# Reshaping a nanobody against a glucose PTS IIA component

The nanobody covered a surface of loops, strands and short helical stretches, where nonpolar side chains lay beside acidic and polar groups. This surface belonged to a glucose-subfamily IIA component of the phosphotransferase system (PTS) from Bacillota.

Target sequence: MFERFKKKEEVMKPFGTGIARSLTAVPDQVFSQKMMGDGYALELTEGTITAPVSGEVTMIFPTGHAFGITTDAGLELLIHIGIDTVELKGEGFDAVVKQGDKVKQGDVLTHVDLEFIKAQGKSLISPFIFTSGQSIVLHKEDEMVDPSTDQLLTIQK

Starting nanobody: QVQLVESGGGSAQPGGSLRLSCAVSGSLSSDVFMGWFRQAPGKQRELVARIYSRKGYTNYADSVKGRFTISRDNGWNTVYLQSNSLKPEDSAVYYCNVIDILRLGLKDYLYWGQGTQVTVSS

Co-folded model of the target and the binder:
Amino acid sequence: MFERFKKKEEVMKPFGTGIARSLTAVPDQVFSQKMMGDGYALELTEGTITAPVSGEVTMIFPTGHAFGITTDAGLELLIHIGIDTVELKGEGFDAVVKQGDKVKQGDVLTHVDLEFIKAQGKSLISPFIFTSGQSIVLHKEDEMVDPSTDQLLTIQK
Amino acid sequence: QVQLVESGGGSAQPGGSLRLSCAVSGSLSSDVFMGWFRQAPGKQRELVARIYSRKGYTNYADSVKGRFTISRDNGWNTVYLQSNSLKPEDSAVYYCNVIDILRLGLKDYLYWGQGTQVTVSS
């Protein structure tokens, strides 16, 4: 038995403030059909995006709208802010981290101008998925959450 | 433009095996998901298996775990599905797909093949 270490029981905090949604509510089939993995989404109400878990930023899209993180326990996740927001070419996003940075749970990753994104006609629903393939149980579906919220989800695999 | 062509479908007896292939042509980024989905008549298309180019993570539907294996060649030009211990409920049209992660949110990030029929006699 090599299990039962804290690394294997990493807790995922919300990566921002908003209404937690099932991935099935995301208006993009790749996310809603879980083609890249399981997770949840936040319908954002505030523009500060924080690390849901401690780890390393392994991917930042040049436009700043999506982040890849490898957790301290070796899980891989992707956070994608809004839908079709790559089309904004970085406008509305102010990333404060770069690829290779170590982050602690709660550290700010980016500031997002939600009013600008809405004015451009883009959805604020922002998926979080485990690209390493873990399944989740979402405990706060359709509830308002923020980075201090406990018991957002349980990782199954 | 990316194109996907499935092959290797056909008929099998219960307990038999088939090896499906998906030939990928065109230009993709270094970060892709490749996968196999299937659709039986009157049912929704469902995931069978997927593989992520970063570190080669694989995932399988519970219904095929231990029986099916997804793999790829070194160049990621072909993705395979080795389908063993086939059952009548595995009968479906099997589709391969590719998701180019670095193109998420653009028009051309999700690609599907035409499908190949697998039929397992009851």

All structures were predicted, and each outcome came from comparing modelled interfaces rather than from measurement. Numbering runs sequentially along each chain, without an antibody scheme. Each mutant was made from the best binder so far, called the reference.

## Asn59Ser and Gly105Met

Binder Asn59, in CDR2, hydrogen-bonded to the backbone of target Gly133, while Gly105, in CDR3, grazed target Asp84, Val86 and Glu87. Under Asn59Ser and Gly105Met, the predicted interface became neither stronger nor weaker, and the reference stayed. Serine lost the bond, and methionine only brushed target Val86.

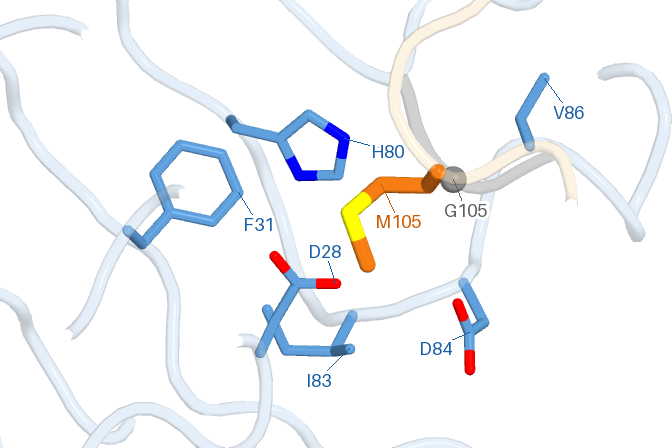
Gly105Met near target Asp84 and Val86, with the old residue gray, the new one orange and the target blue. In every panel, a dashed line is a polar contact in that particular model; some don't hold up in repeat predictions, and the text doesn't count them.

## Ile99Val and Gly105Asp

In CDR3, Ile99 rested against target Val30, Met35 and Met36, while Gly105 made only glancing contacts. Together, the changes seemed to enhance predicted affinity, and this mutant became the reference. Valine kept isoleucine's partners and aspartate reached target Phe61, although some contacts elsewhere disappeared. Neither change could be credited alone.

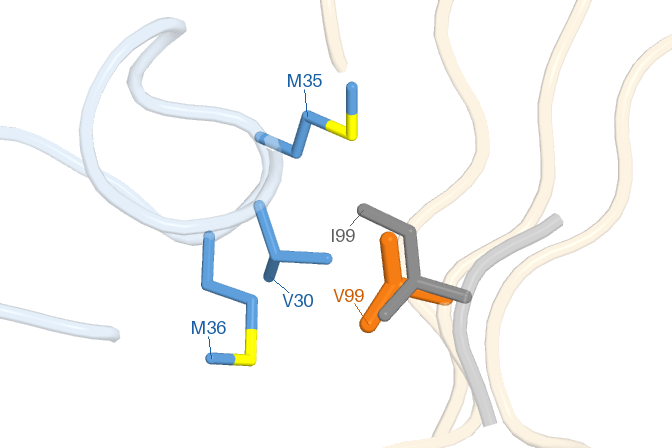
Ile99Val beside target Val30, Met35 and Met36.

## Phe33Met and Asp105Leu

Phe33, in CDR1, lay against target Met36 and Thr131, and binder Asp105 against target Phe61. Bearing both changes, the binder was predicted to bind less strongly and was set aside. Those contacts survived, and leucine added target Val86, so the contacts did not explain the decline.

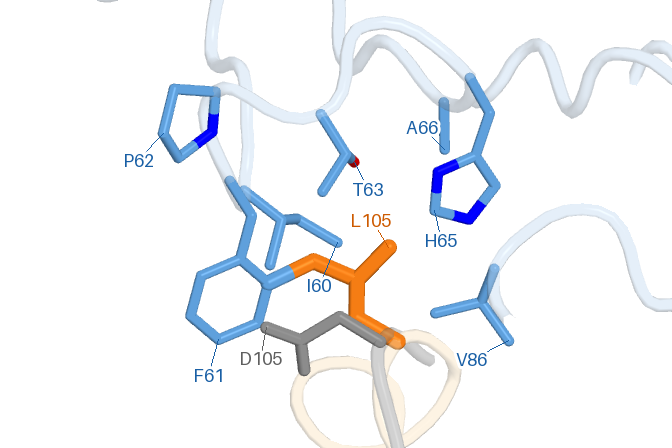
Asp105Leu near target Phe61, Pro62 and Val86.

## Ile101Val and Leu110Thr

In CDR3, Ile101 touched target Met36, and Leu110 covered target Gln29, Val30 and Met35. Under these changes, the modelled interface became weaker, and neither was kept. Valine only skimmed the surface, and threonine retained just target Val30. The smaller side chains probably buried less of the nonpolar patch.

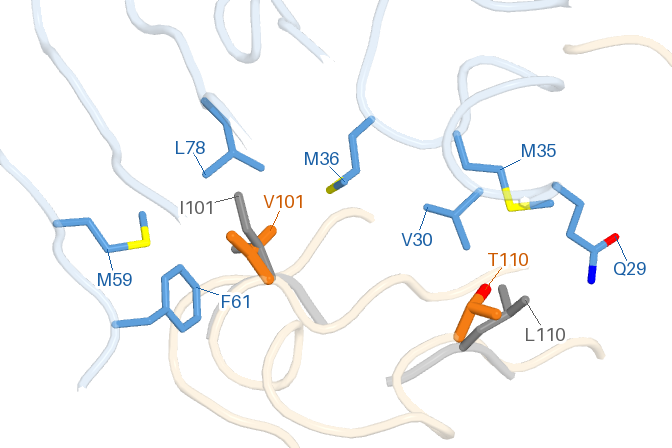
Ile101Val and Leu110Thr with target Val30, Met35, Met36 and Phe61.

## Phe33Val

The ring of binder Phe33 spanned target Met36 and Thr131. Replacing it with valine appeared to diminish predicted affinity, so the reference stood. Valine barely reached target Met35 and Met36, and binder Tyr57 lost its hydrogen bond to target Glu76, suggesting that the ring also helped position CDR2.

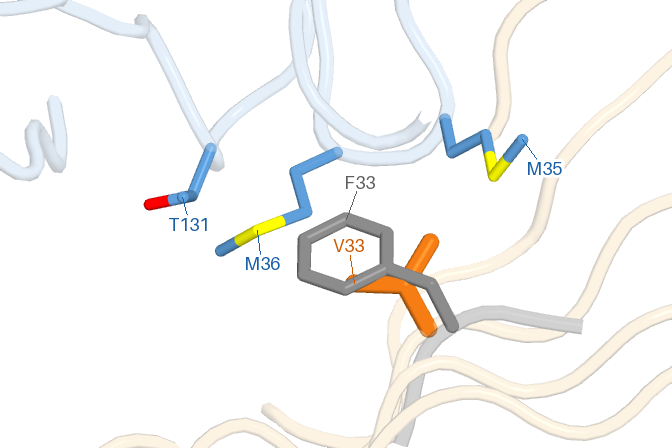
Phe33Val beside target Met35, Met36 and Thr131.

## Phe33Met and Leu104Ile

Binder Phe33 contacted target Met36 and Thr131, while Leu104, in CDR3, met target Phe61 and Leu78. Carrying both changes, the mutant was expected to bind less strongly and was dropped. Methionine kept the ring's partners, but isoleucine shifted to target Met36 and His80, and binder Tyr57 lost its hydrogen bond. Side-chain shape may have mattered as well as hydrophobicity.

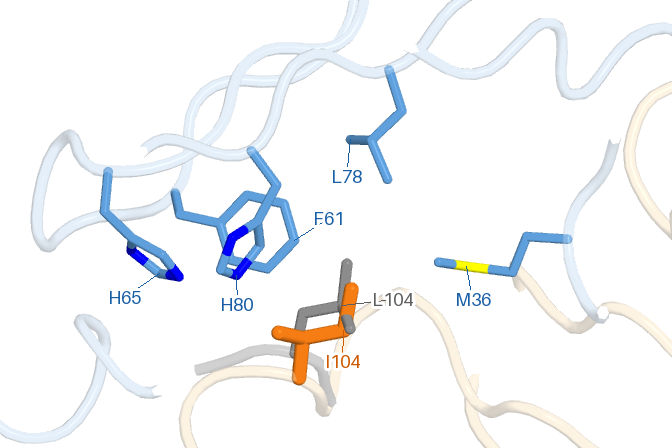
Leu104Ile among target Met36, Phe61, Leu78 and His80.

## Leu106Glu

Leu106, in CDR3, only brushed target Val86. Under Leu106Glu, the predicted interface became stronger, giving a new reference. Glutamate touched the target just as lightly, so contacts offered no explanation. A charged side chain may have suited this peripheral position better than a greasy one.

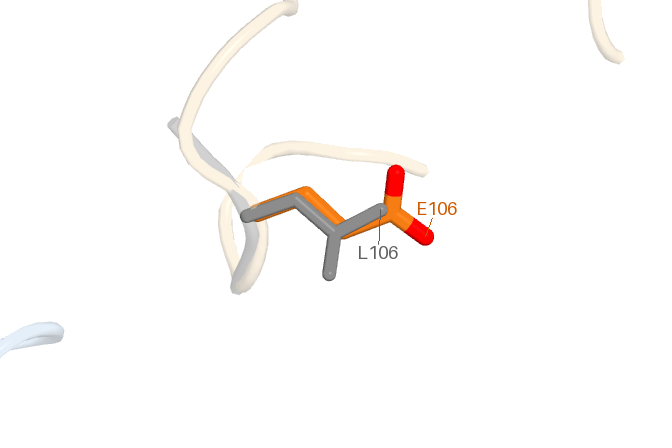
Leu106Glu, with no target residue near enough to draw.

## Phe33Thr and Leu104Tyr

Binder Phe33 lay on target Met36 and Thr131. Binder Leu104 now nestled against target Met36, Phe61 and Leu78, its backbone hydrogen-bonding to target His65. The two changes seemed to diminish predicted affinity sharply and were discarded. Threonine bonded to the backbone of target Met35, but tyrosine found no stable contact. Losing nonpolar packing at both sites was the likely cause.

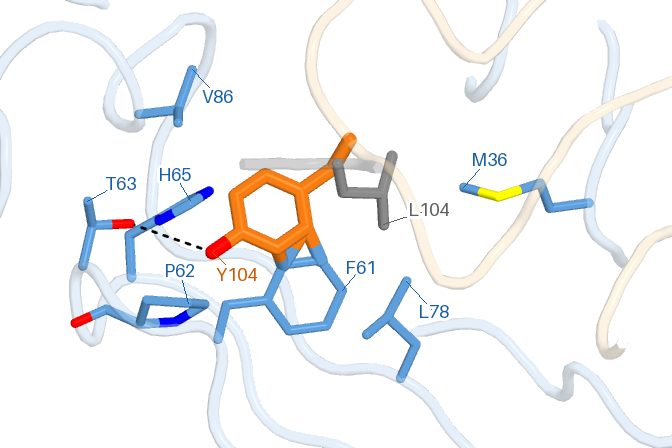
Leu104Tyr with target Met36, Phe61, His65 and Leu78.

## Phe33Val in the Glu106 background

Binder Phe33 still bridged target Met36 and Thr131. Bearing valine there, the binder was predicted to bind much less strongly, and the reference remained. Valine held only target Met36, while binder Arg50 and Tyr57 lost hydrogen bonds to the target's Lys34 backbone and Glu76, respectively. The disturbance apparently spread into CDR2.

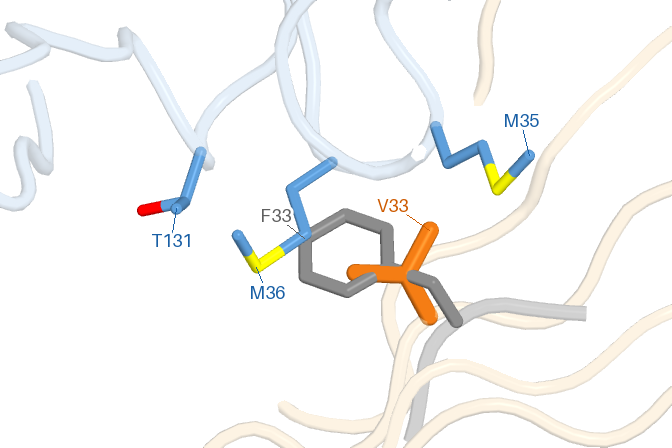
Phe33Val near target Met35, Met36 and Thr131.

## Tyr57Lys and Ile101Leu

Binder Tyr57 hydrogen-bonded to target Glu76 and leaned on target Ser132, while binder Ile101 touched target Met36 and Met59. Under this pair, the computed interface stayed about as strong, and the reference was retained. Lysine merely grazed target Ser132, while leucine settled against target Met59 and Leu78. A loss and a gain may have cancelled.

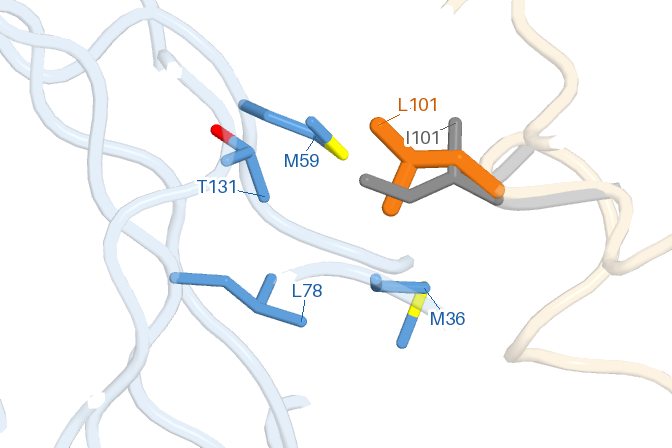
Ile101Leu among target Met36, Met59, Leu78 and Thr131.

## Glu106Trp

Binder Glu106 scarcely reached target Val86. Tryptophan appeared to diminish predicted affinity and was not adopted. Its ring gained no packing, binder Arg50 lost its bond to target Lys34, and binder Leu104 left target Met36. Like the comparison with leucine, this suggested a preference for polarity here.

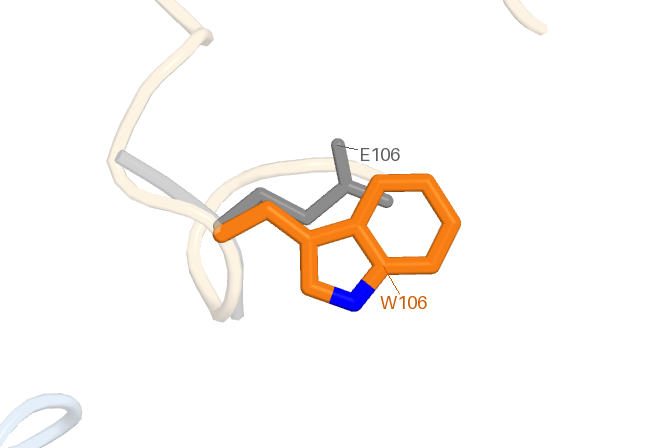
Glu106Trp, with no target residue close enough to show.

## Arg54Lys

Arg54, in CDR2, formed a salt bridge with target Glu76. Bearing lysine instead, the binder was predicted to bind with similar strength, and arginine stayed. Lysine made no lasting contact, and binder Tyr57 also lost its bond to that glutamate. These polar links probably contributed little on their own.

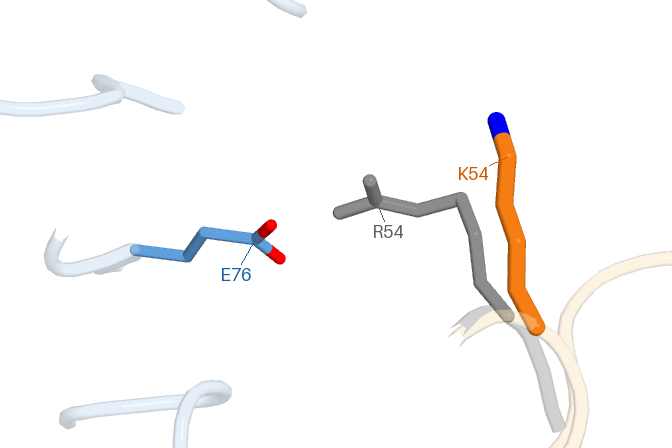
Arg54Lys beside target Glu76.

## Phe33Thr and Leu104Pro

Binder Phe33 and Leu104 both touched target Met36, with the leucine also engaging target Phe61, Leu78 and His65. Under these changes, the modelled interface became far weaker, and both were rejected. Threonine kept target Met36, but proline only skimmed target Pro62, Thr63 and Val86. Proline restricts the backbone and lacks an amide hydrogen, so it may have reshaped CDR3, though its effect was not isolated.

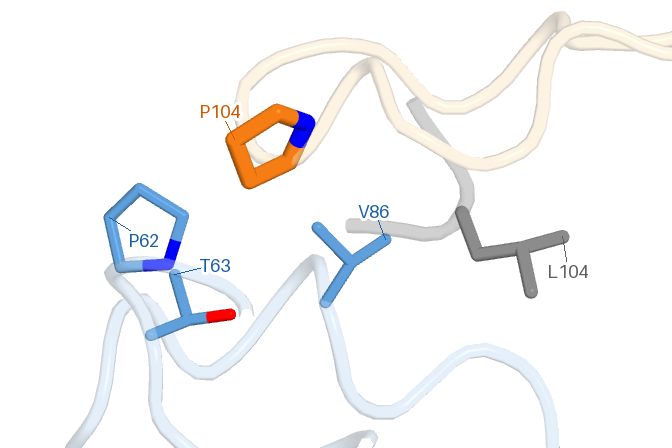
Leu104Pro near target Pro62, Thr63 and Val86, with the old binder superimposed on the new pose.

## Phe33Val and Tyr57Arg

Binder Phe33 contacted target Met36 and Thr131, and binder Tyr57 engaged target Glu76 and Ser132. Together, the changes seemed to enhance predicted affinity, and the mutant became the reference. Arginine hydrogen-bonded to the backbone of target Gly133 and lay along target Gln134. Valine kept target Met36, whose backbone gained a bond from binder Tyr52.

Phe33Val alone had fared much worse on the same reference, so arginine rescued it, perhaps by letting CDR2 settle differently. Arginine was never tested alongside Phe33.

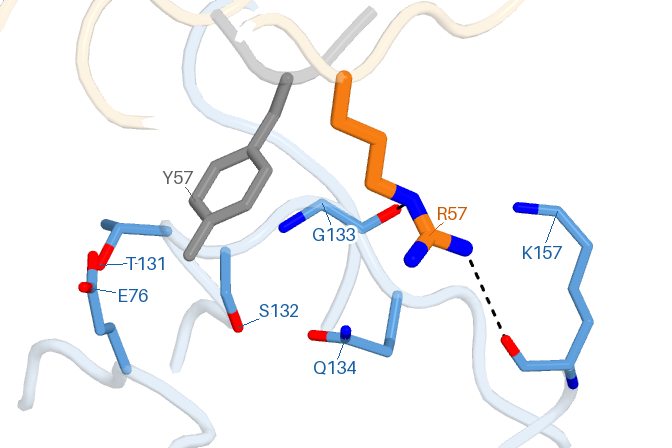
Tyr57Arg near target Glu76, Ser132, Gly133 and Gln134.

## Lys55Asn and Asp105Glu

Lys55, in CDR2, grazed target Gly74 and Glu76, while binder Asp105 rested on target Phe61. With both changes, the binder was expected to bind about as strongly, and the reference stood. Asparagine bonded to the backbone of target Ser132, and glutamate added target Pro62. Binder Asp31 also approached target Glu76, so repulsion may have offset any gain.

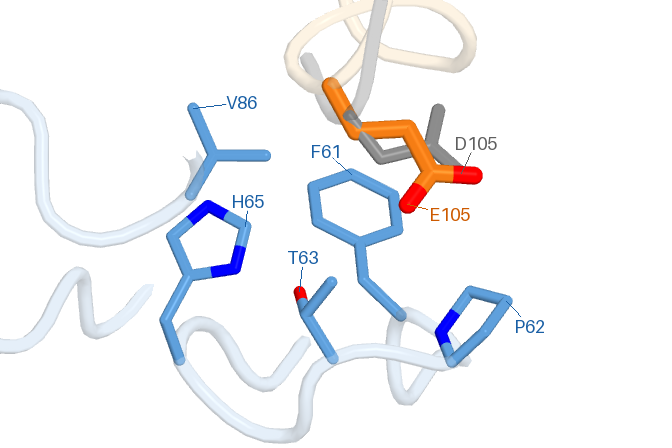
Asp105Glu beside target Phe61 and Pro62.

## Val33Thr and Tyr109Pro

Binder Val33 touched target Met36, and Tyr109, in CDR3, covered target Val30. Under these changes, the predicted interface became much weaker, and neither was kept. Threonine retained its contact and bonded to the backbone of target Met35, whereas proline lost hold of the target. Loop distortion was plausible, but every mutant containing Thr33 fared badly, so either change could have contributed.

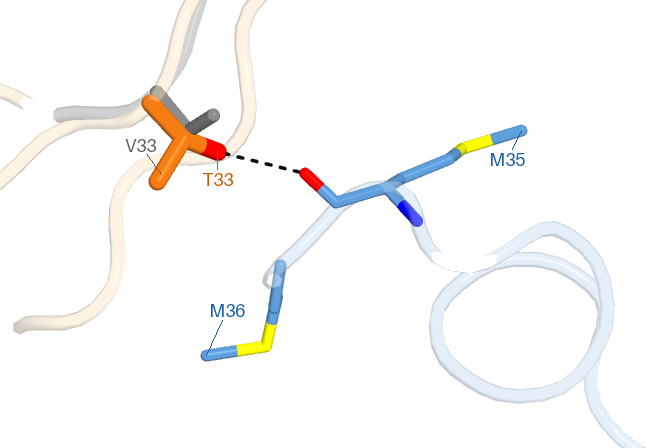
Val33Thr beside target Met35 and Met36.

## Phe33Val, Tyr57Arg, Ile99Val, Gly105Asp and Leu106Glu

The best design combined these five changes, and its predicted interface was far better than the starting one and confidently modelled.

Final nanobody: QVQLVESGGGSAQPGGSLRLSCAVSGSLSSDVVMGWFRQAPGKQRELVARIYSRKGRTNYADSVKGRFTISRDNGWNTVYLQSNSLKPEDSAVYYCNVVDILRLDEKDYLYWGQGTQVTVSS

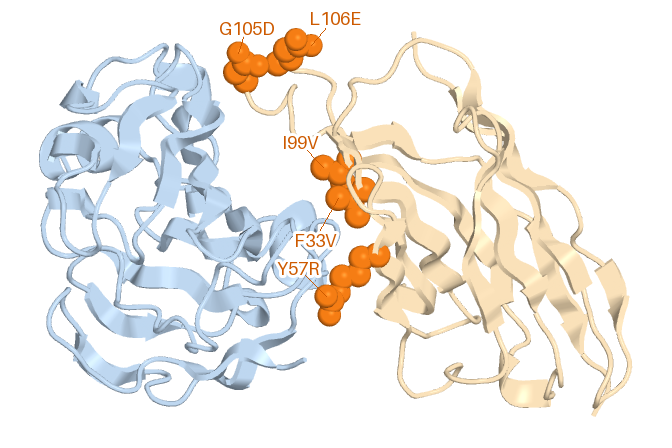
The final complex, with the target pale blue, the binder pale orange and the changed side chains as orange spheres.

The predictions favored nonpolar cover over target Val30, Met35 and Met36, supplied by binder Val99, Tyr109 and Leu110 with framework Phe37 and Trp112. They also favored binder Leu104 against target Met36, Phe61 and Leu78. Binder position 33 did best as phenylalanine beside Tyr57, or as valine paired with Arg57. Around this core, binder Arg50, Tyr52, Arg57 and Asn59 hydrogen-bonded to the target's backbone, while an acidic residue suited binder position 105 and glutamate suited 106.

The models disfavored Phe33Val alone and large hydrophobic residues at 106. On the less direct evidence of paired changes, they also argued against threonine or methionine at 33, replacing Leu104, proline at 109, and shrinking positions 101 and 110 together.